Changing a nanobody against a Victivallis anti-sigma factor antagonist

The target, an anti-sigma factor antagonist from Victivallis or one domain of it: MELDFKSENGVTVLTMSGRLDSATSGPAEQKISEELSRGGSWIVLMRDLEYVSSAGLRVFLLMAKRLRAAGGKLALAEPAPGVREVLDISGFSTIFTICGDLNDARTALQ

The starting nanobody: EVQLVESGGGLVQAGGSLRLSCVASGIIDNFDFLAWYRQPPGNERDWVATILDDFTLYADSVKGRFTVSRDNAKNTLYLQMNSLEPEDTATYYCWDINRKIWGQGTLVTVSS

Here is the predicted structure of the unmutated complex.
């Protein structure tokens, strides 16, 4: 599980690569929590995210809660078909802003 | 193994209330990531509500009227449904997201 953080113009783009599962979610959550001090709004870029479990979905809920508390927003961008299905069946598609590409996600955060 | 059994469905007048239960049978280590779905007659299953630990999520169509909750000591998921409308008529299913298992369903019929 690899995480890449790039901030530009008050928006942090988190690129997630690999699998977000029971084994990787704890370390990922810890690293994300450290980086949330950047403030602003975040986009999770999921183009290289191969898999997400329920433990992984918990990470996104934590991010959304913390960002909202600090006045920021969260969008999810470019989920692969399999990951999108998990988001849909878990109800995330009705709660989170999910965009087909990064540019749409940037627009949605404005 | 683990089975989910819904109960509490029935016939209710519009404006009424029902409380659904979903009980997990068998030995389970966690019962913390659960959802309610509903299937209206002749339609596909629609997401209703999700509970993950202390987070609760609701479909817009039920927000403010339905409340999802959980009793970990009893391995039971609840759905409190208030201000019921005829369009809430459906078979309601609980879904254990971690284990990917559905319950058998309980029918709710809301008469006008």
């Amino acid at each position: 599980m690899e995480l890449d953080f790039k901030s530009e113009n008050g928006v942090t783009v988190l690129t997630m690569s690999g699998r977000l599962d029971s084994a990787t979610s704890g370390p990922a959550e810890q690293k994300i929590s450290e980086e949330l001090s950047r403030g602003g709004s975040w986009i999770v870029l999921m183009r290289d995210l191969e898999y997400v479990s329920s433990a992984g979905l918990r990470v996104f809920l934590l991010m959304a809660k913390r960002l909202r508390a600090a006045g920021g927003k969260l969008a999810l961008a470019e989920p692969a078909p399999g990951v999108r299905e998990v988001l849909d069946i878990s109800g995330f598609s009705t709660i989170f802003t999910i965009c087909g590409d990064l540019n749409d996600a940037r627009t949605a955060l404005q | 193994e683990v089975q989910l059994v819904e109960s509490g469905g029935g016939l209710v007048q519009a404006g009424g209330s029902l409380r659904l239960s979903c009980v997990a049978s068998g030995i389970i280590d966690n019962f913390d990531f659960l959802a309610w779905y509903r299937q209206p007659p002749g339609n596909e299953r629609d997401w209703v509500a999700t509970i993950l630990d202390d987070f609760t999520l609701y479909a817009d169509s039920v927000k403010g009227r339905f409340t999802v909750s959980r009793d970990n000591a009893k391995n039971t998921l609840y759905l409190q449904m208030n201000s019921l409308e005829p369009e809430d008529t459906a078979t309601y299913y609980c879904w254990d997201i971690n284990r990917k298992i559905w319950g058998q369903g309980t029918l709710v019929t809301v008469s006008s």

The site is mostly helical. Target Leu57, Leu61, Ile89, Phe92 and Ile95 offer nonpolar surface, Arg58 a positive charge, and Ser54 and Ser90 polar groups. Numbering runs sequentially along each chain, without an antibody scheme. All structures and outcomes here are computer predictions, untested by experiment. Each variant changes the best binder so far, called the reference.

1. Problem: Is changing CDR2 leucine 57 to aspartate predicted to improve on the reference? Solution: No, it is a large step backward. The leucine rests against target Leu61, Phe92 and Ile95, while the variant finds no reliable pose. Burying a charge there is probably costly.

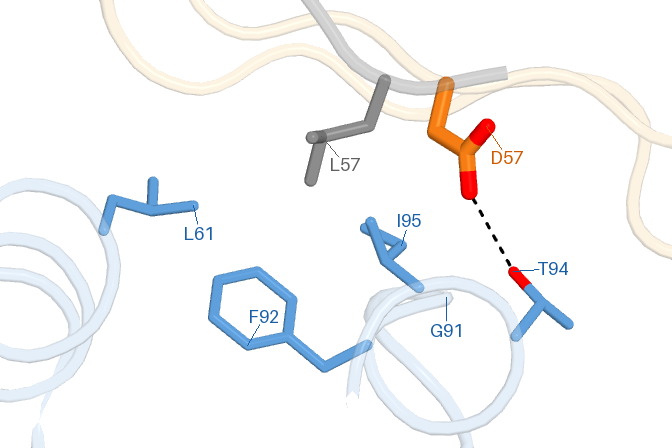
Leucine 57 to aspartate near target Leu61, Phe92 and Ile95, with the old side chain gray, the new orange and target residues blue. These views use one predicted model apiece and draw its polar contacts as dashes; the discussion ignores those that don't recur across predictions.

2. Problem: Predict how affinity shifts with CDR1 phenylalanine 33 to asparagine and CDR2 leucine 52 to glutamate. Solution: Downward; predicted affinity drops sharply. Binder Phe33 touches target Ser54, Leu57 and Ser90, and binder Leu52 touches target Leu57 and Arg58. With both polar, placement becomes uncertain, and either change could be responsible.

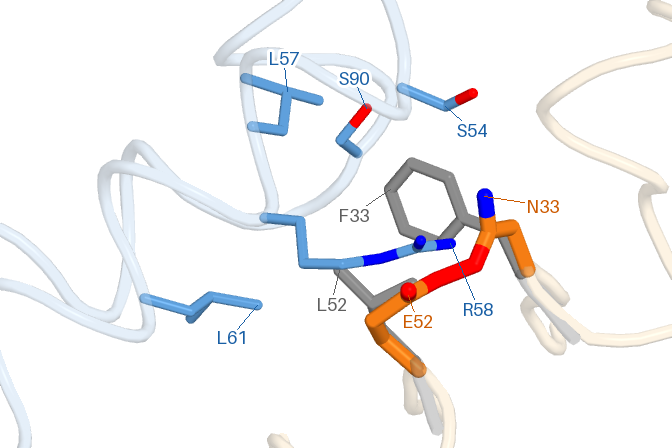
Phenylalanine 33 to asparagine and leucine 52 to glutamate, overlaid on the reference pose near target Ser54, Leu57 and Arg58.

3. Problem: Which way do CDR2 threonine 50 to tyrosine and CDR3 asparagine 98 to threonine push predicted binding? Solution: Downward. Binder Thr50 hydrogen-bonds to the backbone of target Ser90, whereas binder Asn98 only grazes target Ser54. No dependable pose emerges, perhaps because tyrosine is too bulky for threonine's place.

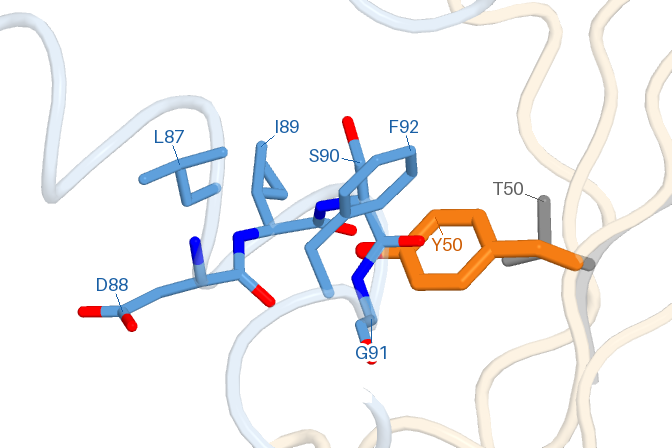
Threonine 50 to tyrosine, overlaid on the reference pose near target Ile89, Ser90 and Gly91.

4. Problem: Are leucine 52 to arginine and phenylalanine 55 to tyrosine, both in CDR2, a predicted improvement? Solution: No, a major setback. The original residues lie against target Leu57, Arg58 and Leu61, but the variant cannot be placed confidently. The arginine may repel target Arg58, or the added hydroxyl may suit target Leu61 poorly.

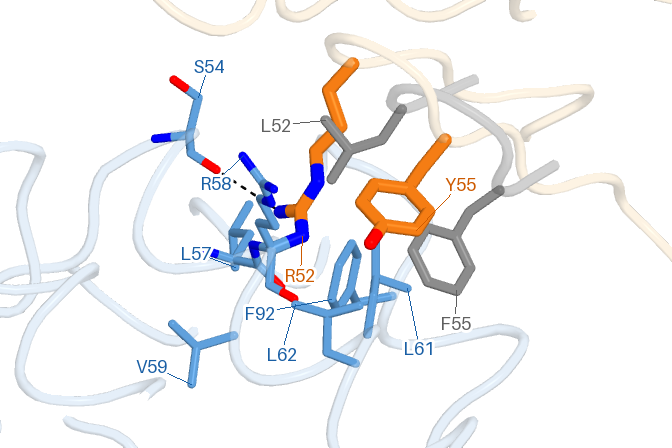
Leucine 52 to arginine and phenylalanine 55 to tyrosine near target Leu57, Arg58 and Leu61.

5. Problem: Predict the shift in affinity from leucine 52 to isoleucine. Solution: Neither direction; predicted affinity is about unchanged. The side chain keeps target Arg58 and trades target Leu57 for Leu61 and Phe92, apparently an even exchange of nonpolar contacts.

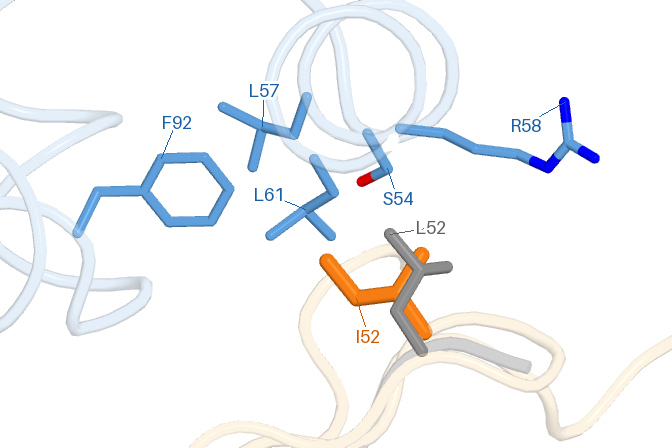
Leucine 52 to isoleucine near target Leu57, Arg58, Leu61 and Phe92.

6. Problem: Where do leucine 57 to isoleucine and asparagine 98 to aspartate send modelled binding? Solution: Upward, and both enter the reference. The isoleucine keeps target Phe92 and Ile95, exchanging Leu61 for Gly91. Where asparagine only brushed target Ser54, aspartate hydrogen-bonds to its side chain and backbone. Those bonds plausibly help, though neither change is tested alone.

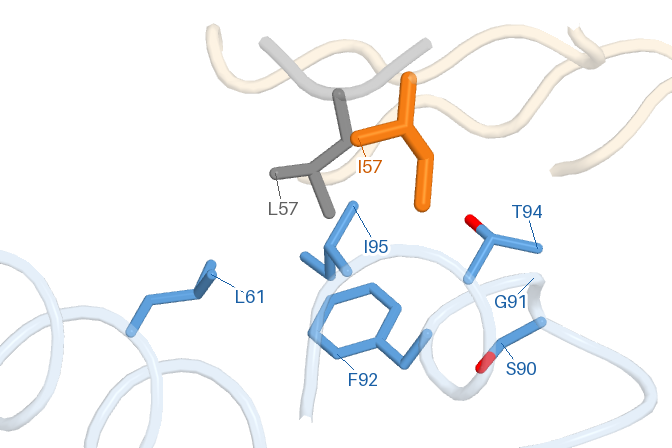
Leucine 57 to isoleucine near target Gly91, Phe92 and Ile95.

7. Problem: Is leucine 52 to isoleucine predicted to improve on this new reference? Solution: Yes, and it is kept. Here leucine touches target Leu57, Arg58 and Phe92, and isoleucine retains them all while adding Leu61. Binder Asp32 loses a salt bridge to target Arg58, but binder Phe55 now leans on that arginine. A change's value evidently depends on its neighbours.

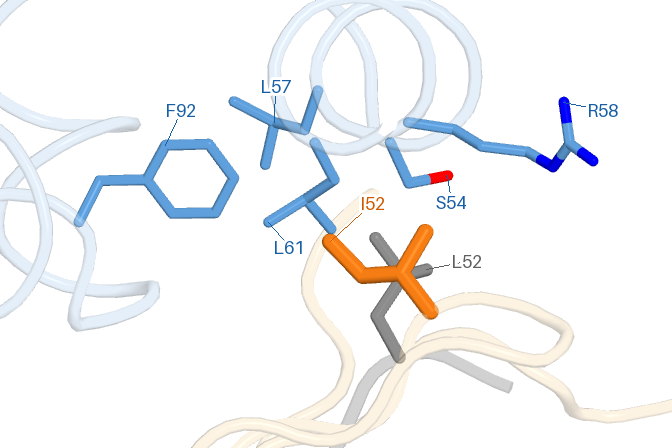
Leucine 52 to isoleucine among target Ser54, Leu57, Arg58, Leu61 and Phe92.

8. Problem: Predict how affinity responds to CDR2 aspartate 53 to tryptophan and isoleucine 57 to asparagine. Solution: Downward; a steep fall is expected. The pair removes a salt bridge to target Arg58 and puts a polar amide where isoleucine met target Phe92 and Ile95. Either could explain the lack of a credible pose.

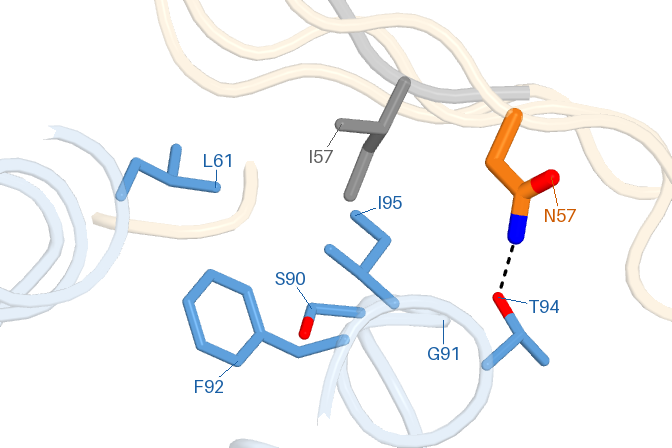
Isoleucine 57 to asparagine near target Phe92 and Ile95.

9. Problem: In which direction does phenylalanine 55 to leucine push predicted binding? Solution: Far downward. Leucine still reaches target Leu61 and Leu62 but misses Arg58, and binder Asp98 loses its bond to the backbone of target Ser54. Nonpolar character alone seems insufficient; the broad ring may brace the arginine.

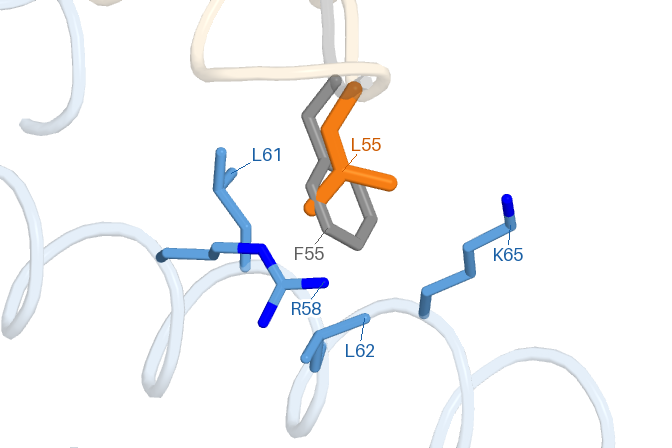
Phenylalanine 55 to leucine near target Arg58, Leu61 and Leu62.

10. Problem: Are aspartate 53 to leucine and isoleucine 57 to proline predicted to beat the reference? Solution: No, they fall well behind. Leucine touches target Arg58 but cannot form the salt bridge. Proline keeps target Ile95, loses Phe92 and may strain the binder's backbone.

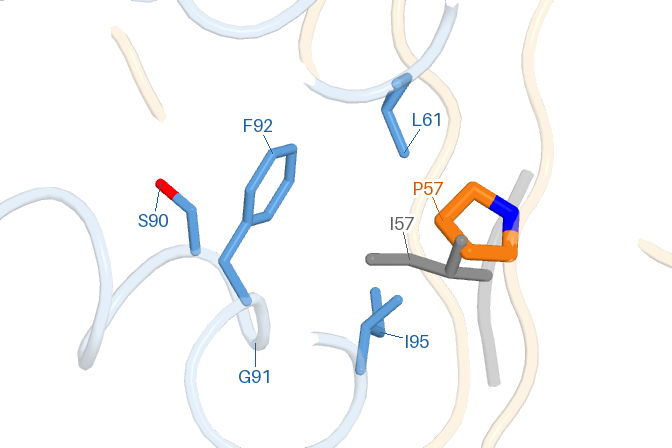
Isoleucine 57 to proline near target Phe92 and Ile95.

11. Problem: Predict the effect on affinity of isoleucine 52 to serine and isoleucine 57 to lysine. Solution: Downward; predicted affinity drops greatly. Serine holds none of isoleucine's contacts with target Leu57, Arg58, Leu61 and Phe92, while lysine retains only target Ile95. The pose shifts, probably because so much nonpolar packing is gone.

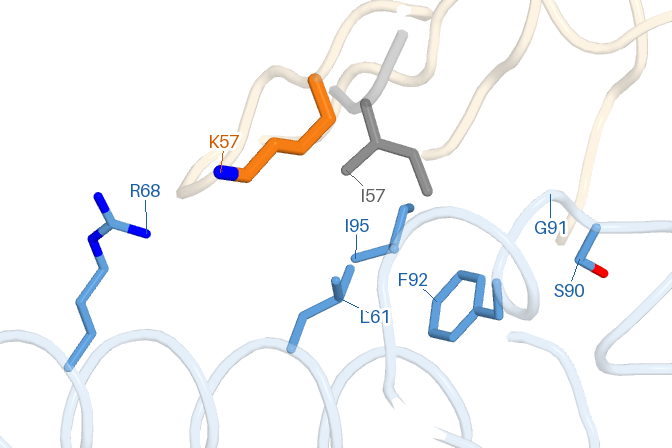
Isoleucine 57 to lysine near target Leu61, Phe92 and Ile95.

12. Problem: Which way do CDR2 aspartate 54 to glutamate and CDR3 isoleucine 97 to leucine move computed binding? Solution: Upward, and both carry forward. Glutamate preserves the salt bridge to target Arg58. Leucine settles against target Ser90, which isoleucine only skimmed, though binder Asp98 loses packing on target Ser54. Either change may provide the better fit.

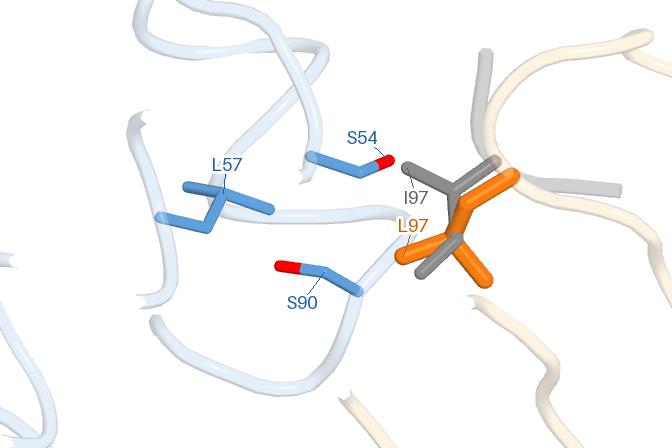
Isoleucine 97 to leucine near target Ser54, Leu57 and Ser90.

13. Problem: Are CDR2 tyrosine 58 to isoleucine and leucine 97 to phenylalanine a predicted advance? Solution: No, a large retreat. The tyrosine's faint contact with target Ile95 disappears, while phenylalanine adds target Ile89 to Ser90. Binder Tyr37 loses its packing on target Ile89, suggesting crowding, and binder Asp32 replaces Glu54 in pairing with target Arg58.

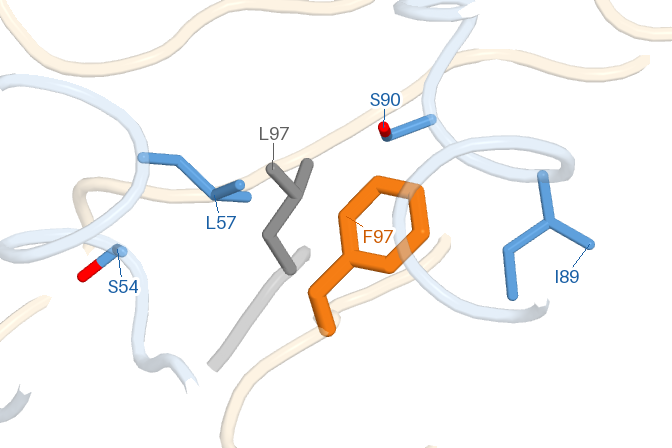
Leucine 97 to phenylalanine near target Ile89 and Ser90.

14. Problem: Predict where affinity goes with CDR1 leucine 34 to asparagine and glutamate 54 to aspartate. Solution: Downward; a large loss is expected. The shorter acid loses target Arg58, yet aspartate made that bridge in earlier references, so length is an incomplete explanation. Binder position 34 has no stable target contact before or after, but its leucine may support the nanobody's fold.

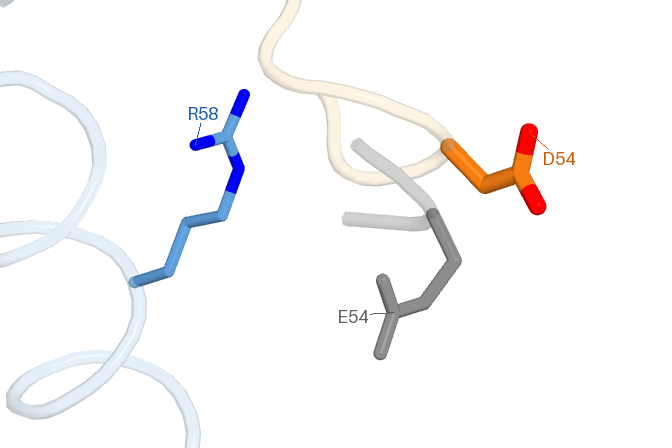
Glutamate 54 to aspartate near target Arg58.

15. Problem: In which direction do threonine 50 to tyrosine and aspartate 53 to glutamate push predicted binding? Solution: Steeply downward. The original residues bond to the target's Ser90 backbone and Arg58, respectively, and the variant has no trustworthy pose. Glutamate keeps the charge, so suspicion again falls on tyrosine, although it is never tested alone.

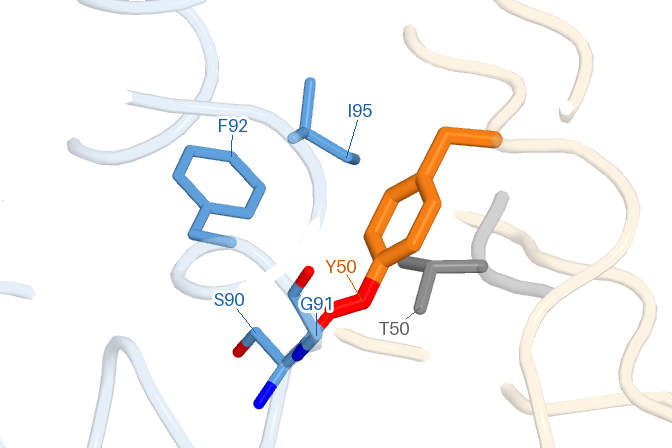
Threonine 50 to tyrosine near target Ser90, Gly91 and Phe92.

16. Problem: Is phenylalanine 33 to serine predicted to improve on the reference? Solution: Yes, and it is retained. The ring, now lying against target Ser54 and Ala55, gives way to a hydroxyl that hydrogen-bonds to Ser54. Binder Leu97 and Asp98 also close in on that serine, perhaps using the freed space. The earlier loss with asparagine here may therefore reflect its accompanying change.

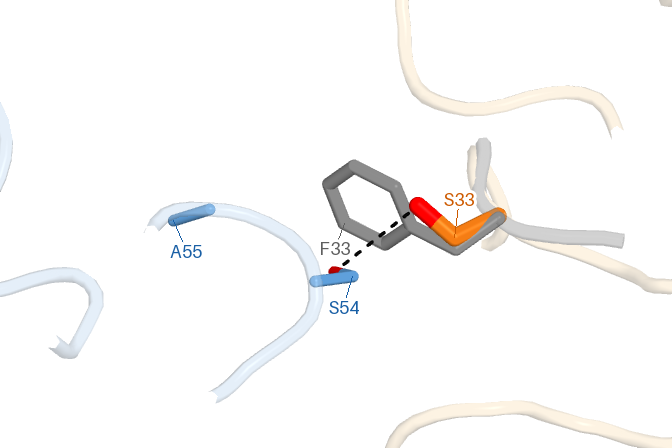
Phenylalanine 33 to serine near target Ser54 and Ala55.

This last variant is the best overall, with a confidently modelled interface and predicted binding far better than the start. It carries Ser33, Ile52, Glu54, Ile57, Leu97 and Asp98.

The final sequence: EVQLVESGGGLVQAGGSLRLSCVASGIIDNFDSLAWYRQPPGNERDWVATIIDEFTIYADSVKGRFTVSRDNAKNTLYLQMNSLEPEDTATYYCWDLDRKIWGQGTLVTVSS

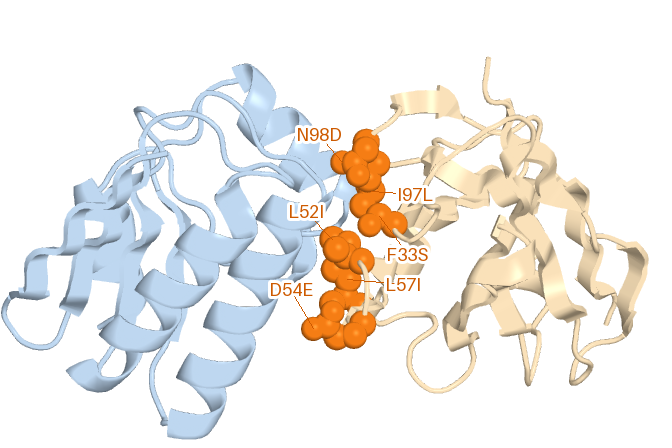
The final complex, with the target pale blue, the binder pale orange and side chains that differ from the start as orange spheres.

What does this target want? The predictions favor a nonpolar centre: binder Ile52 and Ile57 covering target Leu57, Leu61, Phe92 and Ile95, and the ring of binder Phe55 spanning target Arg58, Leu61 and Leu62. Around it, they favor acids at binder 53 and 54 for target Arg58, binder Ser33 and Asp98 bonding to target Ser54, and binder Leu97 against target Ser90.

Binder Tyr37 and Thr50 bond to the backbone of target Ile89 and Ser90, respectively. Binder Trp47 covers target Gly91, Thr94 and Ile95, while binder Trp95 and Trp102 meet target Ile89. Of these binder positions, only 50 is varied.

The predictions argue most directly against aspartate at binder 57 and leucine at 55. Less certainly, since the changes come in pairs, they discourage polar or charged residues at 52 and 57, proline at 57, rings at 50 and 97, and replacing binder Asp53 or Leu34.